How can a small protein cover a surface where greasy side chains lie among charges and exposed peptide backbone? Burying the nonpolar groups pays, but every polar group that loses its water needs a new partner. That was the problem posed by the strands and loops of our target, the bacterial pyruvoyl-dependent arginine decarboxylase AaxB.

The target sequence was: MYALPNLVILVNGAAEGETELTAFDNALRKAGIGDLNLIRVSSIVPPGARVSPMPKIPRGSLTPAAYAKAVSSCPGQRIAACVGAGITPEGGVLMEASGACSAAELEERVRRMVEEAMHARGFLEYDLHLASAEHVVERVGSAVAAAVLWHDGATDERDVSKGGGK

We began with this helical, 67-residue minibinder: SHLTREEKKEEILELVGKVENLLKMYSRELKEAGGDKKARKKILKEKKMNMAIAAYMYPIKLAEFLQ

Predicted starting complex, target first:
Amino acid sequence: MYALPNLVILVNGAAEGETELTAFDNALRKAGIGDLNLIRVSSIVPPGARVSPMPKIPRGSLTPAAYAKAVSSCPGQRIAACVGAGITPEGGVLMEASGACSAAELEERVRRMVEEAMHARGFLEYDLHLASAEHVVERVGSAVAAAVLWHDGATDERDVSKGGGK
Amino acid sequence: SHLTREEKKEEILELVGKVENLLKMYSRELKEAGGDKKARKKILKEKKMNMAIAAYMYPIKLAEFLQ
């Protein structure tokens, strides 16, 4: 029995590291997703999904996500990452971008990408949600933004009303 | 999509590798738990959850690659 994701969790983070890989890992940790096995998803939000705060996800879980990453070792460079979700009851899209620019520029770009994708699918009205990170590099820096797809019954809660399920 | 065919292939291989690593980890944890029923129940519950996620993701990744 396969359950479609029904939660969309938007997170962001930025950090420095001694290497590009460690800067990225540190940025993921700041975003609260550093201890998960992220699996990149395509740009589709299933029907019925809603935006949610980060649920408890067990360490090492396979975690579907759309994400953007910027990494730079150029001191003084402004980098940013952004993710956006356009959502209706019938479904939606996820869009992401990163680059050497401000978060404000990326948010506007991602907003337009979501609008184009939603309009192409016939959704003229939809809820827009954005998350972004911006970072000015000191030595080696990274910025990340992610939309995690999850199911509110996918963790270890079987029945909160059970009480006597010994 | 912004991914090339080779990048889509690498994502499938990554997913396979992550699943294999989790299966090895759960096998090791179950062996280490021995007769501890509470520990085994927790391990098996997490294993079941992750295998369900993998079952959801494999068809999606294959469909992306075949396009």

Every structure I describe, and every gain, loss or tie, was computed rather than measured. Each variant was made from the best design so far, which I'll call the template, and substitutions always refer to the binder.

With M49W and K61W, both in helix 2, predicted binding came out far weaker than for the template. M49 had rested against target P58, W150 and A154, while K61 hydrogen-bonded to the target's R40 backbone. The variant could not be placed reliably; perhaps the bulky indoles did not fit.

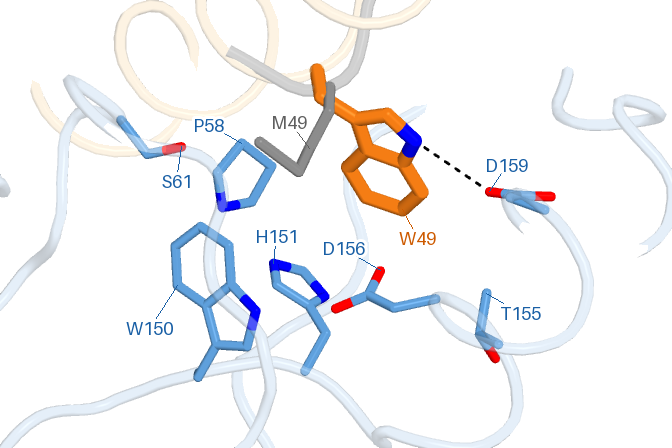
M49W is shown near target P58 and W150, with the old side chain gray, the new one orange and target residues blue. These views use one predicted model apiece and draw its polar contacts as dashes; the text goes by what most predictions agree on, which may be fewer bonds.

The A55R, K61E variant was modelled as a far weaker binder, with no dependable pose. A55 had made no steady contact. Glutamate at 61 cannot donate a hydrogen bond to a backbone carbonyl as lysine can, although the new arginine may also have interfered.

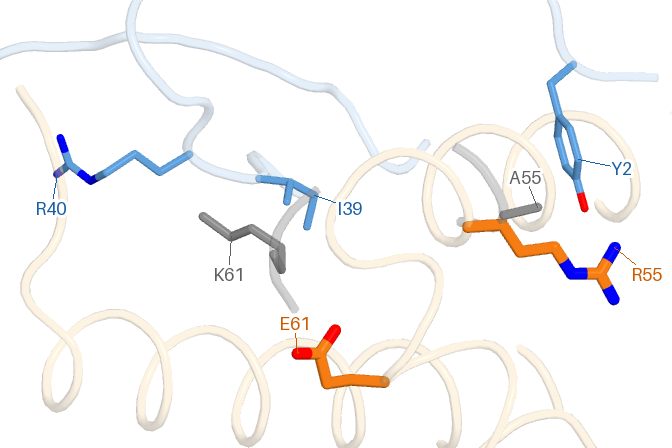
K61E and A55R are laid onto the earlier pose, beside target Y2, I39 and R40.

Against the template, E11M with K45R was predicted to leave a much poorer binder. E11, in helix 1, had formed a salt bridge with target R40, and K45 had bonded to the backbone of target D156. Methionine cannot supply that charge, but with the pose unresolved, either substitution could have been responsible.

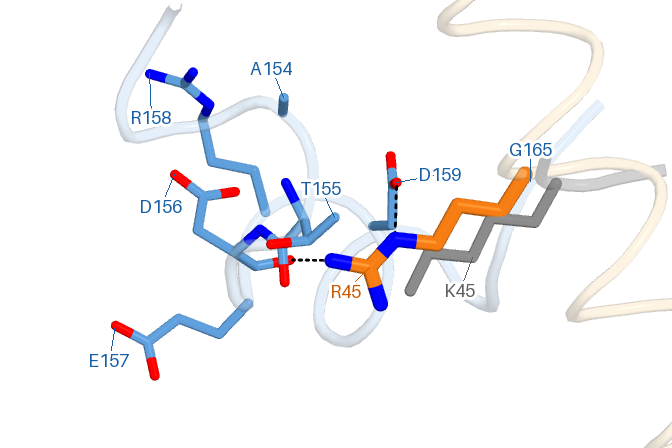
K45R appears beside the target loop around D156.

With M57F and I60T, computed binding came out about equal. Phenylalanine kept methionine's contacts with target I39, V41 and P64 and added Y2, while position 60 stayed unengaged. Binder I53 and Y56 lost target P64 and P5, respectively, possibly cancelling any benefit. The template stayed as it was.

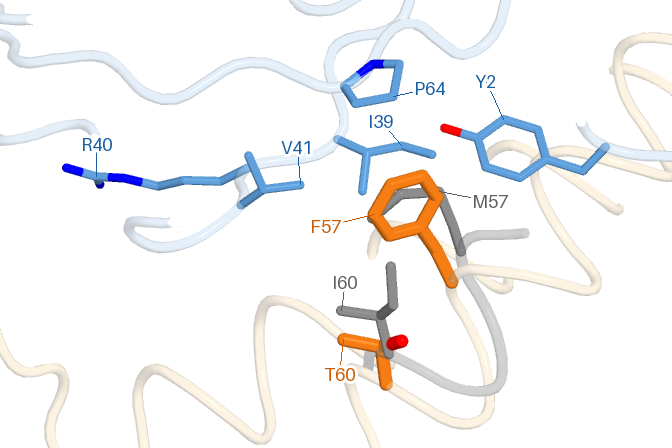
M57F and I60T are shown with target Y2, I39, V41 and P64.

The L22M, E64G variant was a far weaker binder in the prediction and had no convincing placement. L22 had leaned on target L62, and E64 had hydrogen-bonded to target S42, including its backbone. Glycine offers no side chain for those bonds and may also have loosened the helix.

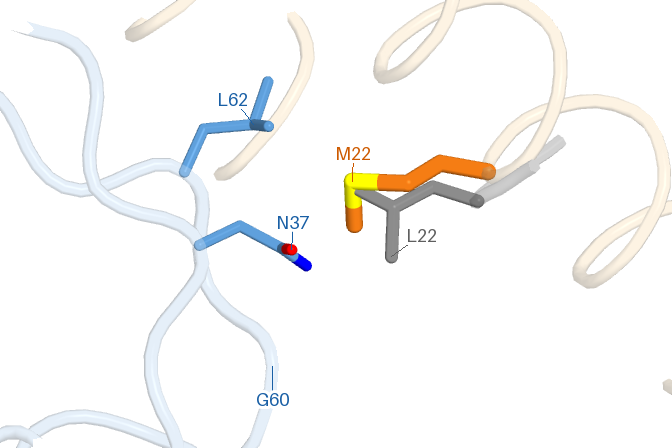
L22M is shown near target N37, G60 and L62.

M57L with K61W was predicted to leave a much poorer binder, with an uncertain pose. Leucine kept position 57 nonpolar, as target I39, V41 and P64 would seem to prefer, so I suspect the loss of lysine's bond to the R40 backbone, though neither substitution was tested alone.

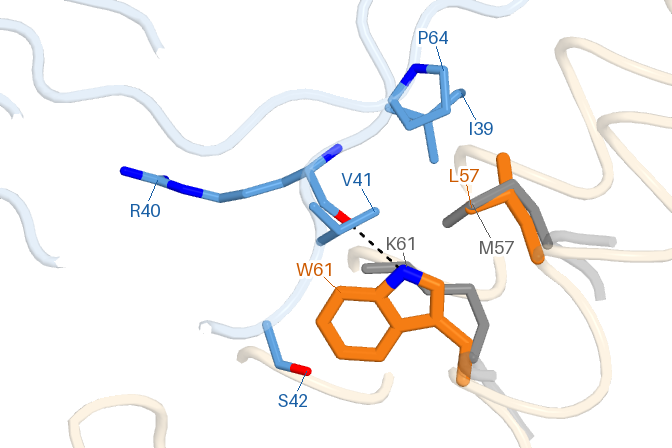
M57L and K61W appear with target I39, R40, V41 and P64.

With N50E and K61Y, predicted binding came out far weaker, and no reliable complex emerged. Both original side chains had hydrogen-bonded to target backbone, N50 at L62 and K61 at R40. Such bonds demand precise geometry, which the replacements probably could not reproduce.

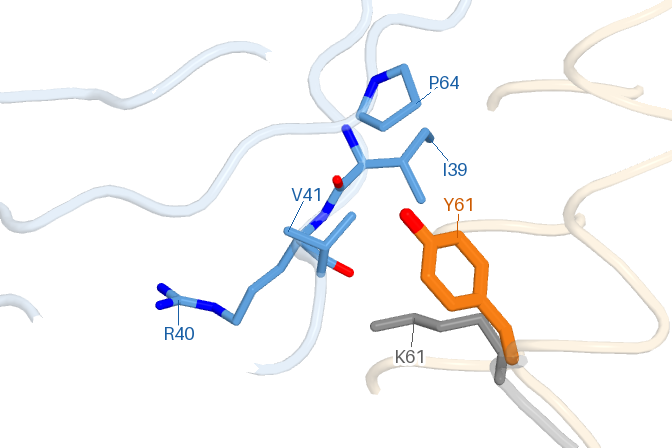
K61Y is overlaid on the earlier pose, near target I39, R40 and V41.

The K41E, A52G variant was essentially no different from the template in computed binding, and was not kept. Position 41 had no steady target contact with either charge, and position 52 only grazed target Y2 before and after, so apparently little was at stake.

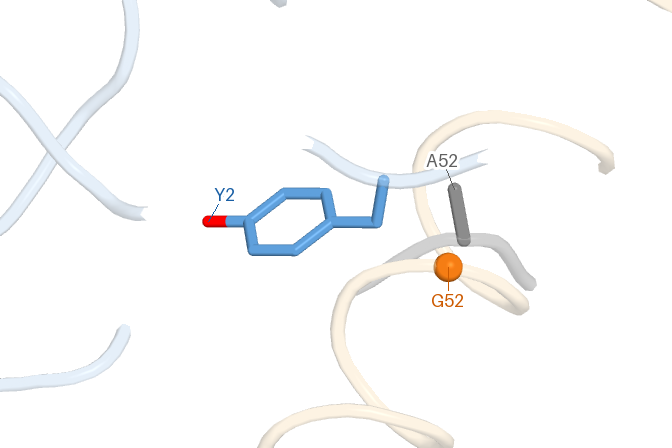
A52G is shown beside target Y2.

Against the template, M57I with K61F was predicted to give a far poorer binder, without a trustworthy pose. Isoleucine changed the shape offered to target I39, V41 and P64, and phenylalanine could not hydrogen-bond to the R40 backbone. Every variant lacking K61 had now fared badly, whatever its other substitution.

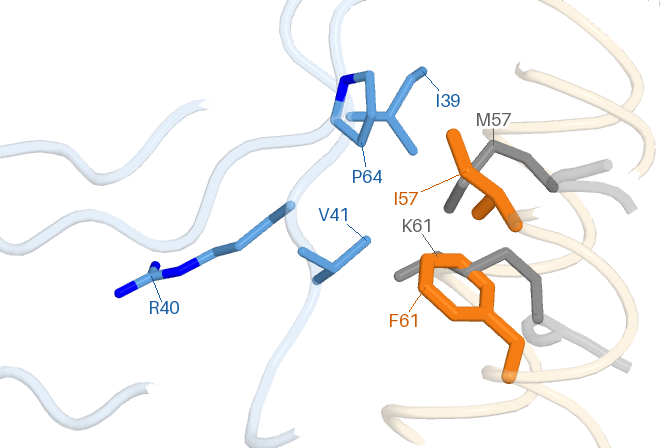
M57I and K61F appear with target I39, R40, V41 and P64.

With K18M and I53T, predicted binding came out stronger. In helix 1, K18 had touched target N37 and I39 and bonded to the L38 backbone; methionine lay against N37 and L62 instead. T53 kept target L62 and P64 but gave up W150, while binder N50 gained packing against L62. Better burial of that leucine may have helped, and both substitutions entered the template.

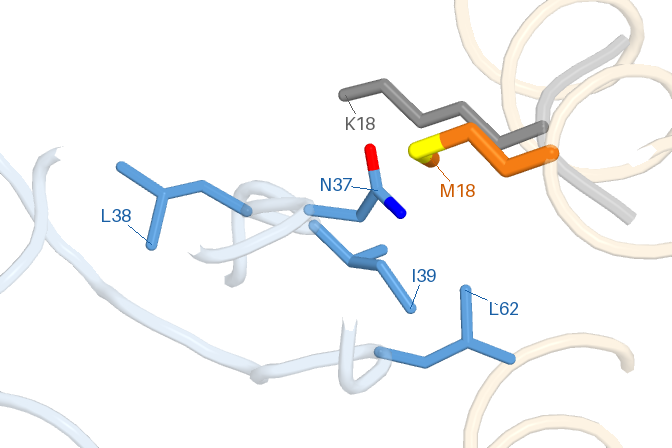
K18M is shown among target N37, L38, I39 and L62.

The M57Y, K61E variant was modelled as a far weaker binder than this new template. The pose shifted, and tyrosine touched target V41 and P64 but missed I39. E61 merely brushed target R40, V41 and S42, and its missing backbone bond was a plausible cause.

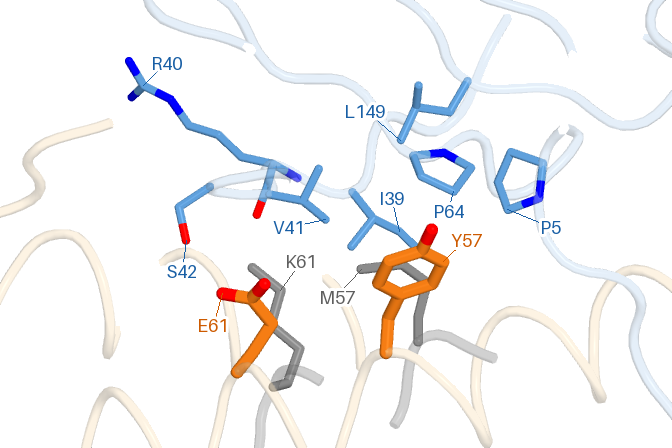
M57Y and K61E appear with target I39, R40, V41, S42 and P64.

Against the template, A52D with M57Y was predicted to make a better binder, and both were carried forward. Where alanine had scarcely reached the target's N-terminus, aspartate nestled against M1 and bonded to its backbone. Y57 retained target I39, V41 and P64 and added packing and a hydrogen bond with Y2. In the shifted pose, binder T53 and Y56 also met Y2, although the E11 salt bridge and contacts with target P58 were lost. Since the preceding variant carried the same tyrosine, K61E looked the likelier culprit there.

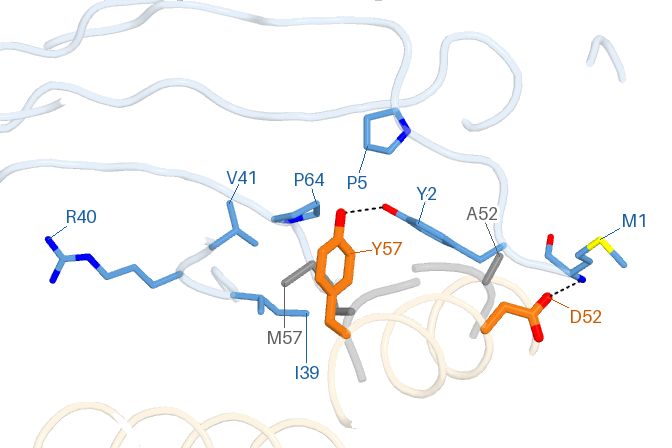
M57Y and A52D are shown with target M1, Y2, I39, V41 and P64.

With M18K and A54G, computed binding came out far weaker, and the pose became uncertain. M18 had covered target N37, L38 and L62, whereas A54 only skimmed L62. Lysine had been accommodated in the starting design, so perhaps it suited the shifted pose less well, or glycine destabilized helix 2.

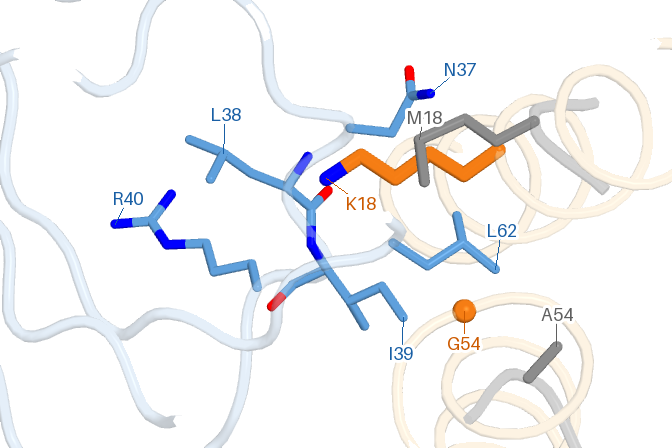
M18K and A54G are laid onto the earlier pose, near target N37, L38 and L62.

The M25R, E64K variant was a stronger binder by prediction and became the template. M25 had lacked a steady partner, but arginine reached the backbone of target R59. E64 by then hardly touched target S42, and lysine restored a hydrogen bond there. Binder L15 also gained target L62, and binder E46 and M49 regained P58. The long donors may have secured the interface's edges, though I cannot divide the credit.

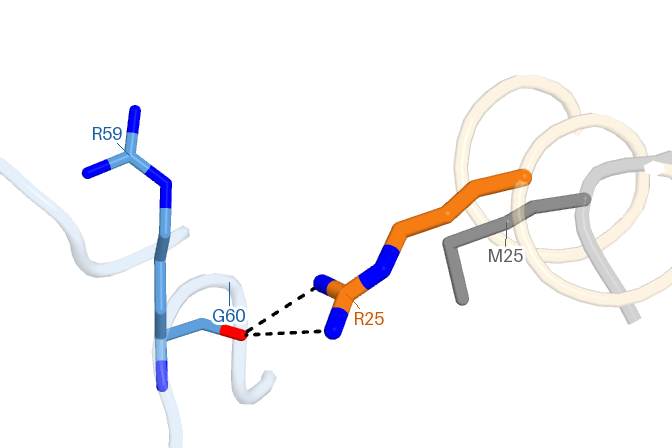
M25R is shown beside target R59 and G60.

K41R with Y57R was predicted to leave a far poorer binder, one that could not be positioned with confidence. K41 had no steady contact, whereas Y57 had sat among target Y2, I39, V41 and P64. Putting a charge into that largely nonpolar patch was the likelier problem.

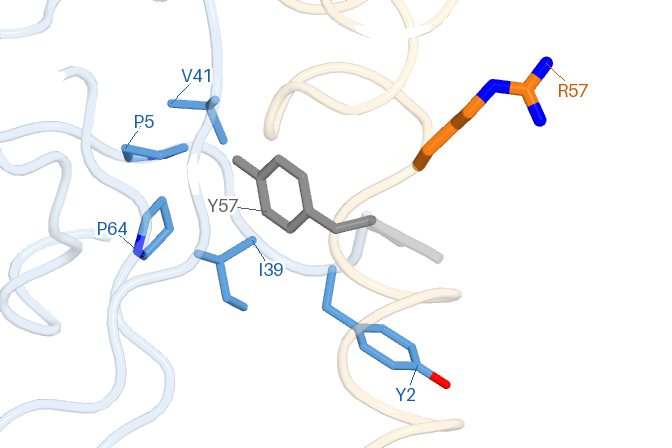
Y57R appears among target Y2, I39, V41 and P64.

With E11V and E46D, predicted binding came out far weaker. Valine lost glutamate's glancing contact with target R40, and the shorter aspartate scarcely reached target P58, against which E46 had rested. These small changes hardly explain so large a drop, though both replacements favor helices less than glutamate does.

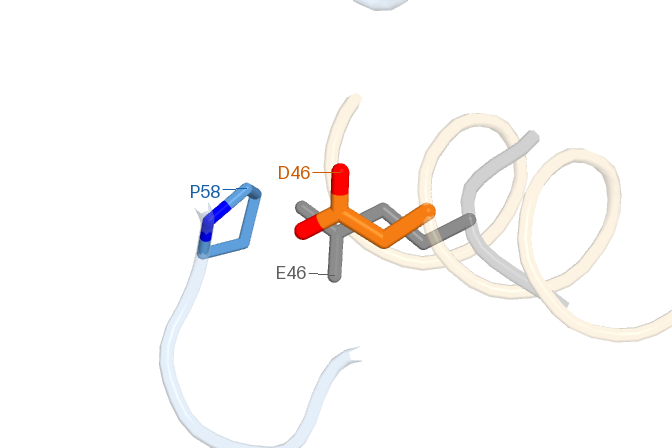
E46D is shown next to target P58.

The N50R, K64M variant was computed to be a much weaker binder, with no settled placement. N50 had fitted against target L62 and bonded to its backbone, where arginine may have been too long. Methionine, meanwhile, could not replace K64's hydrogen bond to target S42.

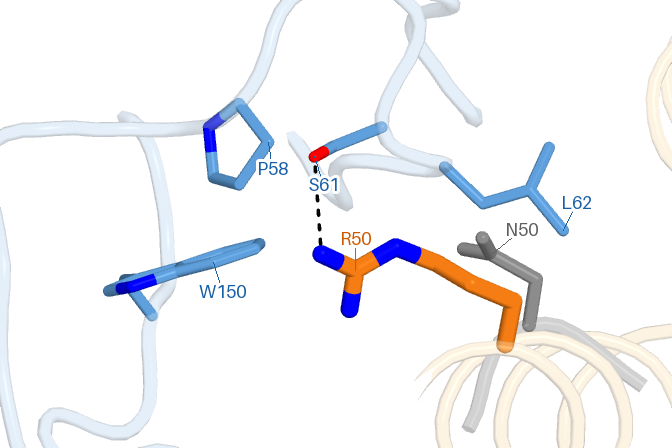
N50R appears near target P58, S61, L62 and W150.

Against the template, K48S with D52E was predicted to leave a poorer binder. Serine lost a faint contact with target M1, glutamate failed to keep aspartate's bond to the M1 backbone, and binder Y57 stopped packing against target Y2. The charge at 52 was unchanged, which suggested that length mattered.

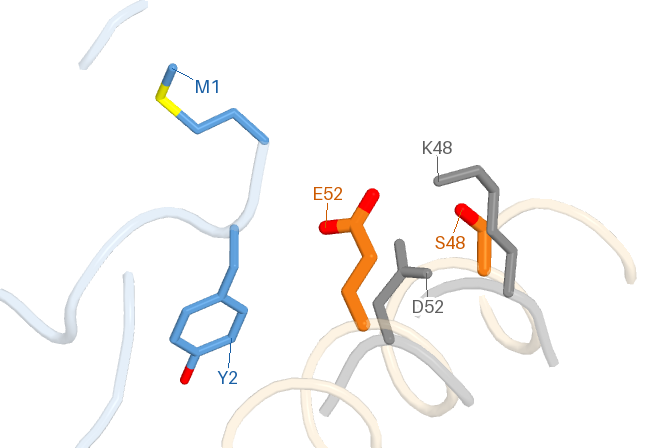
D52E and K48S are shown with target M1 and Y2.

With L22M and R25K, modelled binding came out weaker. Methionine still touched target L62, but lysine lost arginine's bond to the R59 backbone, and binder E46 slipped off target P58. Arginine's reach may have mattered, although L22M had also appeared in an earlier losing variant.

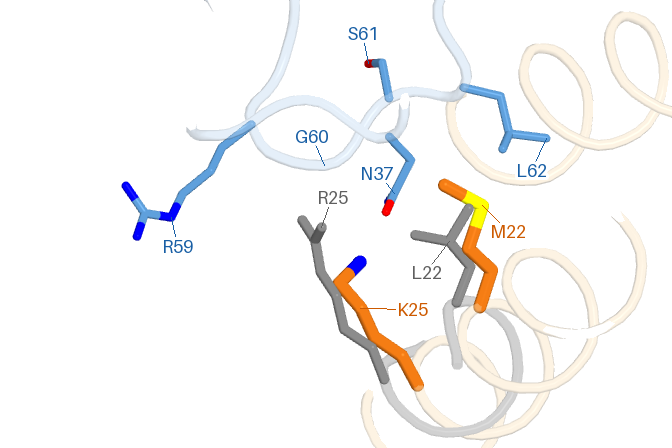
L22M and R25K appear near target R59, G60 and L62.

The best design therefore carried K18M, M25R, A52D, I53T, M57Y and E64K. It was predicted to bind far better than the start, with a confidently modelled interface.

Its sequence was: SHLTREEKKEEILELVGMVENLLKRYSRELKEAGGDKKARKKILKEKKMNMDTAAYYYPIKLAKFLQ

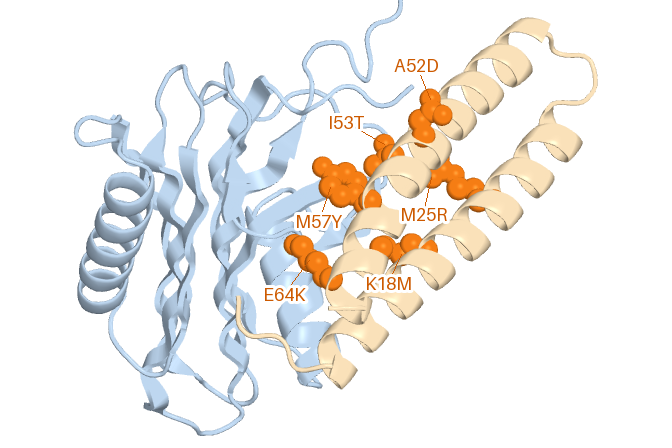
The final complex has the target in pale blue, the binder in pale orange, and side chains that differ from the start as orange spheres.

So what did this target want? The predictions favored a largely nonpolar center, with binder L15, M18, L22 and the small T53 around target L62, and M49 against target P58 and W150. They favored aromatic rings at binder 56 and 57 beside target Y2, with Y57 also covering target I39, V41 and P64.

Around that center they favored polar side chains of suitable length, mostly bonding to target backbone: binder K61 to R40, N50 to L62, D52 to M1, R25 to R59 and K45 to D156, along with K64 to S42. Because substitutions came in pairs, these individual preferences remain inferences. The most consistent warning was against replacing K61 with an aromatic or acidic residue. The predictions also discouraged a positive charge at 57, extra bulk at 49 or 50, and assuming that a side chain of the same charge would serve at 25, 45, 46 or 52.